Shaping a minibinder against a DUF3426 protein

A glutamate in the middle of a strand is the landmark of this site on a DUF3426 domain-containing protein from a Myxococcales bacterium. Facing it is a helical minibinder of 81 residues. Every structure and outcome here is a computer prediction, and no binding has been measured.

Target sequence: MRRCYARERLVDQFPVFGEDGFSKVGGLGPDAFRITLYRDAELASAAVDTTEIPGSPGEYRLGFTPDAAGIWEVEIAYVAGRQVYAEQYEVIEPVVVGSSRPPGQG

Starting binder: MSEEEMRRRYEELKREYERAKREAERLLPNLSPKEYEYYRRRIDLATESFEEAAGPAEALFSLKQAYKIVLFIIRRARRAQ

Each step makes its swaps in the parent sequence, the best binder so far, and is judged against it.

Step 1. Problem: Binder Glu58, on helix 3, lies against target Phe17, Gly21 and Gln83, and its backbone hydrogen-bonds to that of Gly21. What follows from swapping Glu58 to Ile? Solution: The modelled interface deteriorates sharply, so the parent stays. Ile58 touches only target Glu19, and binder Ala57 leaves target Phe22. Losing even the backbone bond suggests that the branched side chain unseats this part of the helix.

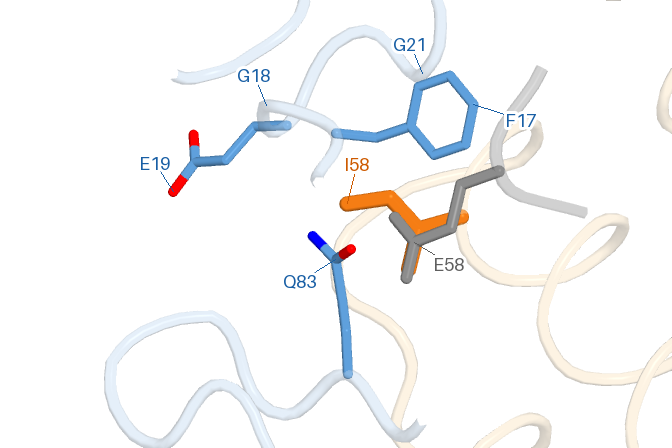
Glu58 to Ile near target Phe17, Glu19, Gly21 and Gln83, with the old side chain gray, the new one orange and the target blue. Only one of the repeated predictions is pictured each time, with dashes for its possible hydrogen bonds; the description keeps to bonds found in a majority of the models.

Step 2. Problem: On helix 2, binder Glu52 forms a salt bridge with target Arg82. How does the shorter acid fare in Glu52 to Asp? Solution: The modelled interface is essentially unchanged, and Glu52 remains. Asp52 makes the same bridge, probably because the flexible arginine can reach either acid.

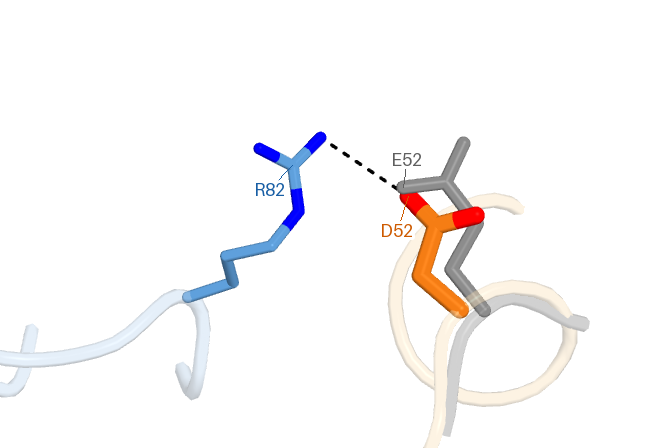
Glu52 to Asp beside target Arg82.

Step 3. Problem: Binder Lys34, on helix 2, rests against target Glu42 in a salt bridge, while binder Pro56, on helix 3, grazes target Gly21 and Phe22. What do Lys34 to Trp and Pro56 to Ser do together? Solution: The modelled interface deteriorates, and both are dropped. Trp34 still touches Glu42 and hydrogen-bonds to the backbone of target Ala41, but cannot pair charges. Ser56 brushes only Gly21. Either loss could be responsible.

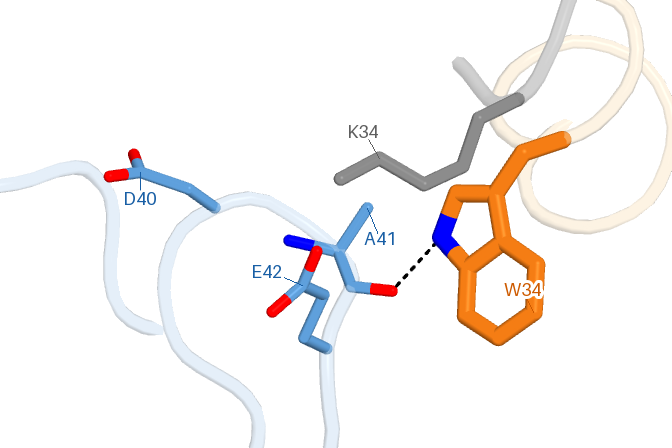
Lys34 to Trp near target Asp40, Ala41 and Glu42.

Step 4. Problem: Binder Glu48, on helix 2, makes a salt bridge with target Arg82, and binder Ser49 has no lasting contact. What comes of Glu48 to Arg with Ser49 to Asn? Solution: The modelled interface improves, and both swaps enter the parent sequence. Arg48 only skims target Arg82 and Val84, while Asn49 hydrogen-bonds to the Val84 backbone. An amide suits an exposed strand backbone and may explain the gain, though neither swap is tested alone.

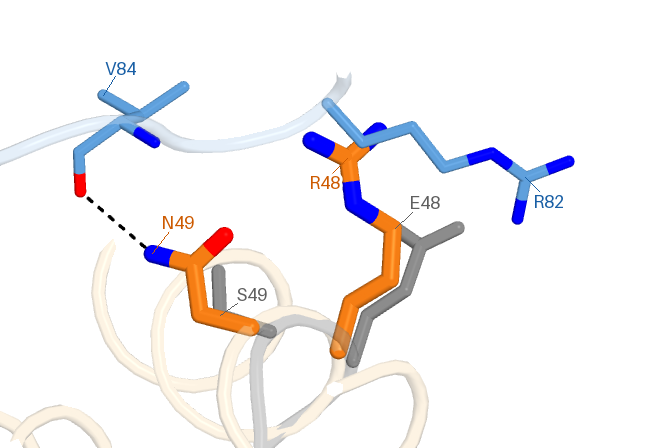
Ser49 to Asn and Glu48 to Arg near target Arg82 and Val84.

Step 5. Problem: Binder Tyr38, on helix 2, nestles against the target's own Tyr38, Ala41 and Glu73, hydrogen-bonding to that landmark glutamate. Binder Met6, on helix 1, brushes target Phe22. What happens with Met6 to Trp and Tyr38 to Lys? Solution: The pair is discarded because the modelled interface deteriorates. Trp6 finds no stable partner. Lys38 keeps target Tyr38 and Ala41 and forms a salt bridge with Glu73, but no longer lies against it. Charge may be a poor substitute for a ring, although Trp6 could also contribute.

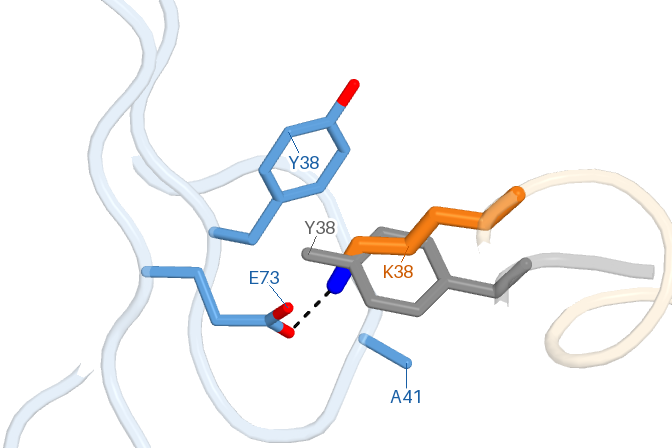
Tyr38 to Lys among target Tyr38, Ala41 and Glu73.

Step 6. Problem: Binder Tyr38 still meets target Tyr38, Ala41 and Glu73. What does a smaller hydroxyl side chain do, in Tyr38 to Thr? Solution: The modelled interface deteriorates, so tyrosine stays. Thr38 makes only glancing contact with Ala41 and seems too short to reach Glu73.

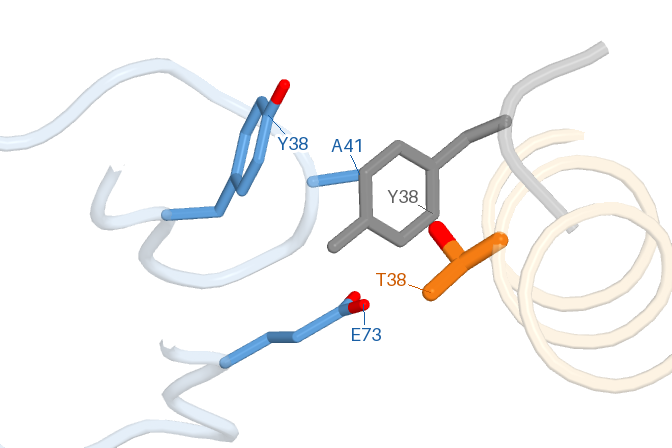
Tyr38 to Thr with target Tyr38, Ala41 and Glu73.

Step 7. Problem: Binder Tyr39, on helix 2, now just grazes target Glu73, and binder Lys68, on helix 3, has a salt bridge to target Glu87. How do Tyr39 to Phe and Lys68 to Glu fare? Solution: Neither is kept, as the modelled interface deteriorates. Both new residues lack persistent contacts, and binder Tyr38 stops resting against Glu73. Placing an acid opposite Glu87 is a plausible cause, but the missing hydroxyl may matter too.

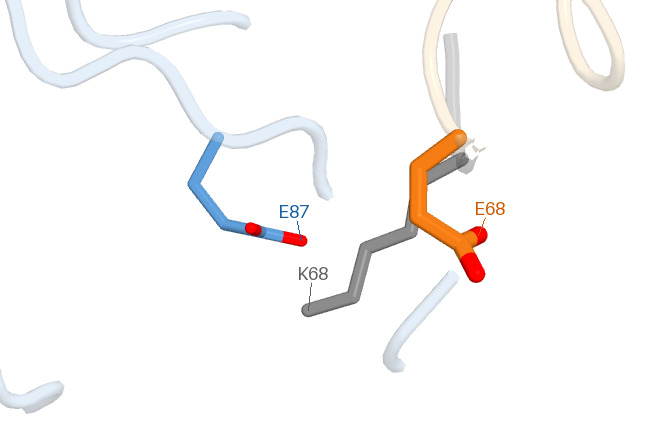
Lys68 to Glu opposite target Glu87.

Step 8. Problem: Binder Glu52 leans on target Arg82 in a salt bridge, and binder Glu58 sits against target Phe17, Gly21 and Gln83. What results from Glu52 to Trp and Glu58 to Gln? Solution: With this pair the modelled interface improves, giving a new parent sequence. Trp52 has no consistent contact here, Gln58 keeps the old contacts including the Gly21 backbone bond, and binder Leu45 settles against target Glu75. Shedding negative charge near an acidic target may help, though the credit cannot be divided.

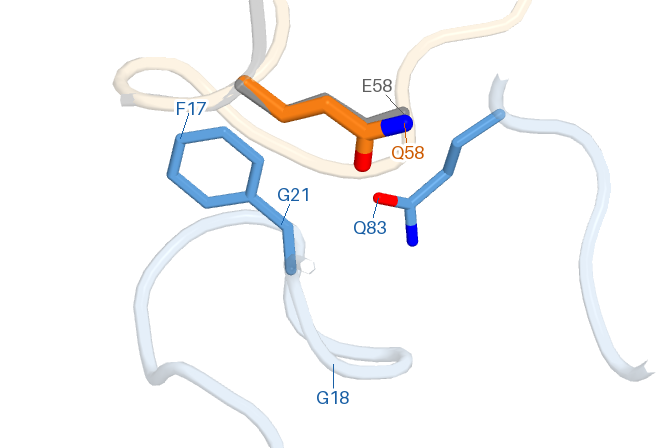
Glu58 to Gln near target Phe17, Gly18, Gly21 and Gln83.

Step 9. Problem: Binder Tyr38 touches target Tyr38 and Ala41 and hydrogen-bonds to target Glu73. What is the effect of Tyr38 to His? Solution: The modelled interface improves, and His38 is carried forward. It preserves all of tyrosine's contacts, and binder Arg42 gains a hydrogen bond to the backbone of target Glu87. The smaller polar ring perhaps lets helix 2 sit more snugly.

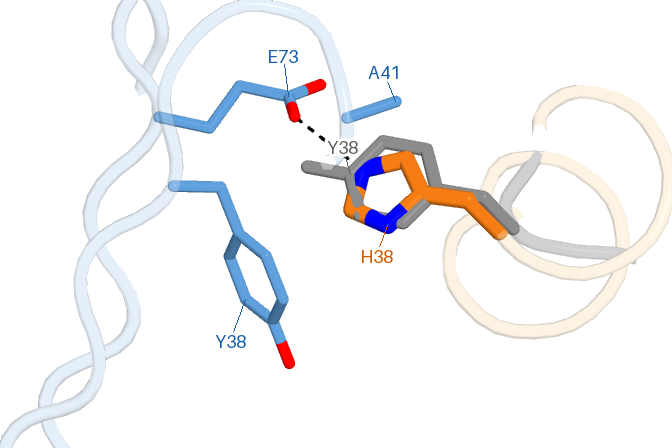
Tyr38 to His among target Tyr38, Ala41 and Glu73.

Step 10. Problem: Binder His38 holds target Tyr38, Ala41 and Glu73, while binder Gln58 lies against target Phe17 and Gly21. Where do His38 to Ile and Gln58 to Tyr lead? Solution: The modelled interface deteriorates greatly, and the parent stands. Ile38 loses Glu73, and binder Arg42 loses its hydrogen bonds to target Glu87 and Gln88. Tyr58 keeps Phe17 and the Gly21 backbone bond, touches target Gln83 and bonds to the target Arg82 backbone. Suspicion falls on the nonpolar Ile38, without clearing Tyr58.

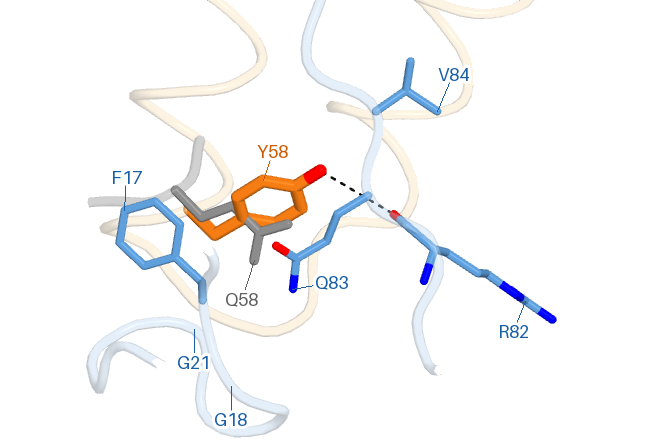
Gln58 to Tyr near target Phe17, Gly21, Arg82 and Gln83.

Step 11. Problem: Binder His38 hydrogen-bonds to target Glu73, and binder Phe72, on helix 3, covers target Met1, Ile71 and Gln88. What about His38 to Tyr with Phe72 to Trp? Solution: The modelled interface deteriorates and both are set aside. Tyr38 makes histidine's contacts, but binder Arg42 loses its bond to the target Glu87 backbone, and Trp72 lets go of Gln88. Undoing step 9 could explain the result, leaving tryptophan's effect uncertain.

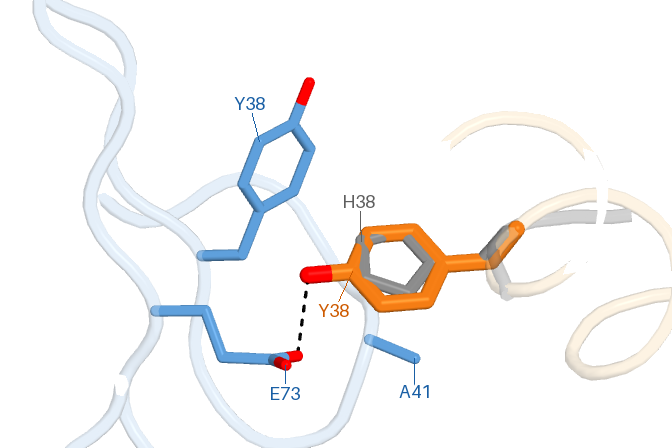
His38 to Tyr beside target Tyr38, Ala41 and Glu73.

Step 12. Problem: Binder Leu45, on helix 2, touches target Glu75 and Val84, and binder Phe61, on helix 3, sits among target Pro15, Phe17 and Tyr85. What do Leu45 to Tyr and Phe61 to Leu bring? Solution: Here the modelled interface deteriorates, leaving the parent in place. Tyr45 keeps leucine's partners, but Leu61 loses Tyr85, and binder Pro56 parts from target Phe22. This ring-lined patch probably prefers an aromatic partner, although the bulkier Tyr45 may share the blame.

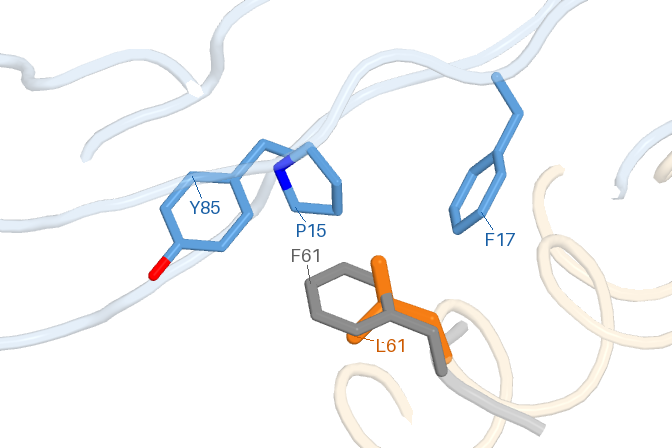
Phe61 to Leu among target Pro15, Phe17 and Tyr85.

Step 13. Problem: Binder His38 meets target Tyr38, Ala41 and Glu73, and binder Phe72 meets target Met1, Ile71 and Gln88. How does the design respond to His38 to Arg and Phe72 to Met? Solution: The modelled interface deteriorates severely, and neither swap survives. Arg38 forms salt bridges with target Glu73 and Glu75, but binder Arg41 and Arg42 lose theirs to Glu75, and Met72 misses Ile71. The new arginine may simply compete with its neighbours for the same acid, while the lost ring at 72 could add to the cost.

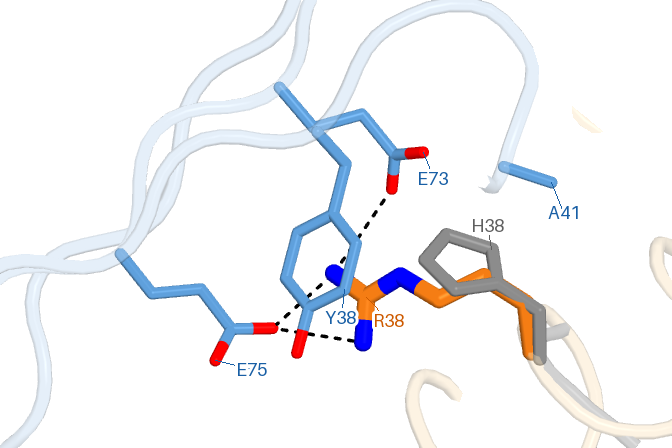
His38 to Arg near target Tyr38, Ala41, Glu73 and Glu75.

Step 14. Problem: Binder His38 bonds to target Glu73, and in the current parent binder Trp52 lies against target Arg82. What follows from His38 to Val and Trp52 to Tyr? Solution: By a wide margin, the modelled interface deteriorates, so both are dropped. Val38 reaches only target Ala41, Tyr52 scarcely meets Arg82, and binder Arg42 loses its bonds to target Glu87 and Gln88. Like threonine, valine looks too short, though Tyr52 may also count.

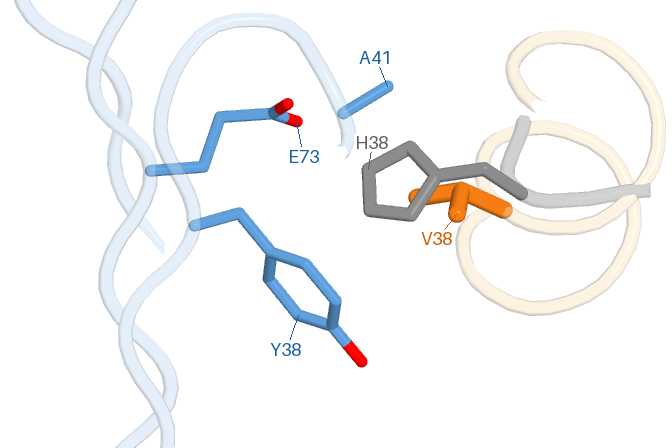
His38 to Val with target Tyr38, Ala41 and Glu73.

Step 15. Problem: Binder Pro56 rests on target Phe22. What does Pro56 to Leu do? Solution: The modelled interface holds steady, and proline is retained. Leu56 touches the same ring, so either nonpolar side chain seems adequate.

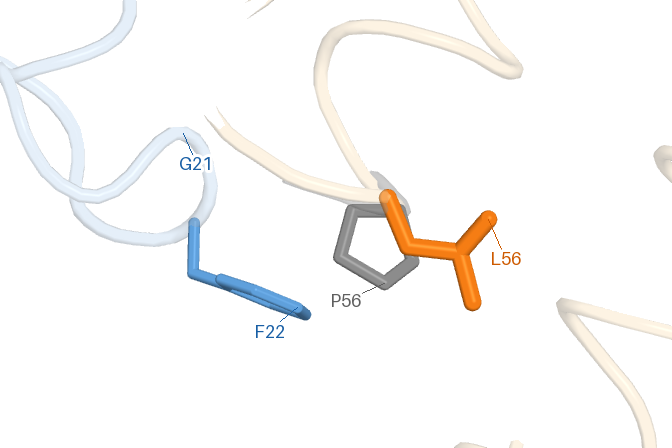
Pro56 to Leu near target Gly21 and Phe22.

Step 16. Problem: Binder Lys34 lies against target Glu42, and binder Arg75, on helix 3, skims target Met1. What comes of Lys34 to Asn with Arg75 to Leu? Solution: The modelled interface is little altered, and the parent stays. Asn34 hydrogen-bonds to the target Ala41 backbone, Leu75 has no regular partner, and binder Arg42 loses its bond to the target Glu87 backbone. That bond, gained in step 9, therefore seems dispensable or replaceable.

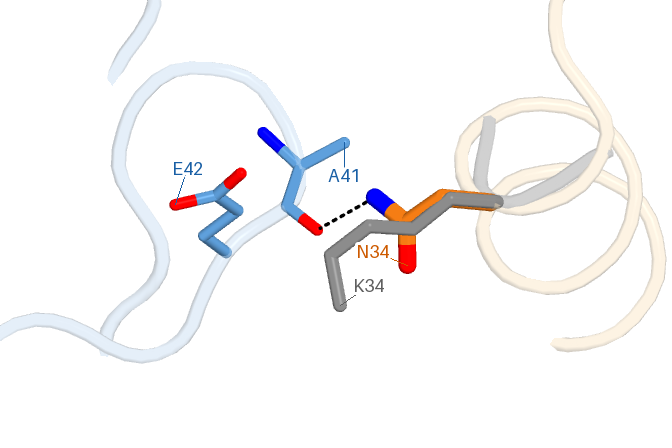
Lys34 to Asn near target Ala41 and Glu42.

The best design is the one from step 9, carrying His38, Arg48, Asn49, Trp52 and Gln58. Its modelled interface improves greatly on the start and is predicted with confidence.

Final binder: MSEEEMRRRYEELKREYERAKREAERLLPNLSPKEYEHYRRRIDLATRNFEWAAGPAQALFSLKQAYKIVLFIIRRARRAQ

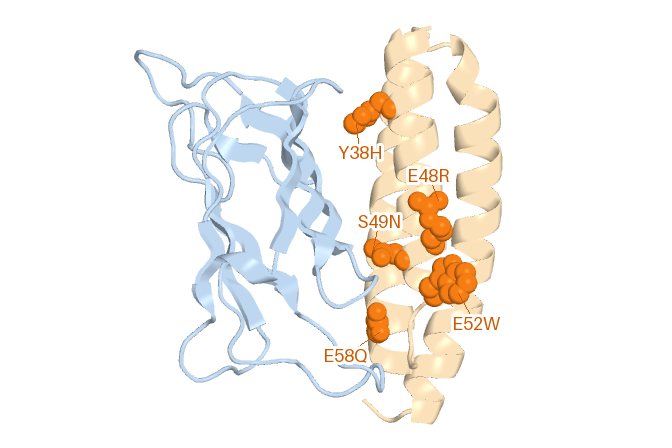
The final complex, with the target pale blue, the binder pale orange and side chains that differ from the start as orange spheres.

On helix 2, the predictions favor a polar ring at binder position 38, histidine above tyrosine, that fits against target Tyr38 and Ala41 and hydrogen-bonds to target Glu73. In the best model, binder Arg41 and Arg42 together supply the positive charge for target Glu73 and Glu75, while binder Leu45 and the amide of Asn49 meet target Val84.

On helix 3, they favor binder Ala57 and Gln58 held against the backbone of target Gly21, phenylalanine at 61 for target Pro15, Phe17 and Tyr85, lysine at 68 opposite target Glu87, and phenylalanine at 72 over target Met1 and Ile71. Much of this evidence comes from paired swaps. Binder positions 34, 56 and 75 appear to allow some variety, and the acids at 48 and 52 seem unnecessary.

The predictions argue most directly against isoleucine at binder position 58 and threonine at 38. With less certainty, they disfavor branched nonpolar or long, positively charged side chains at 38, an acid at 68, and giving up the rings at 61 and 72.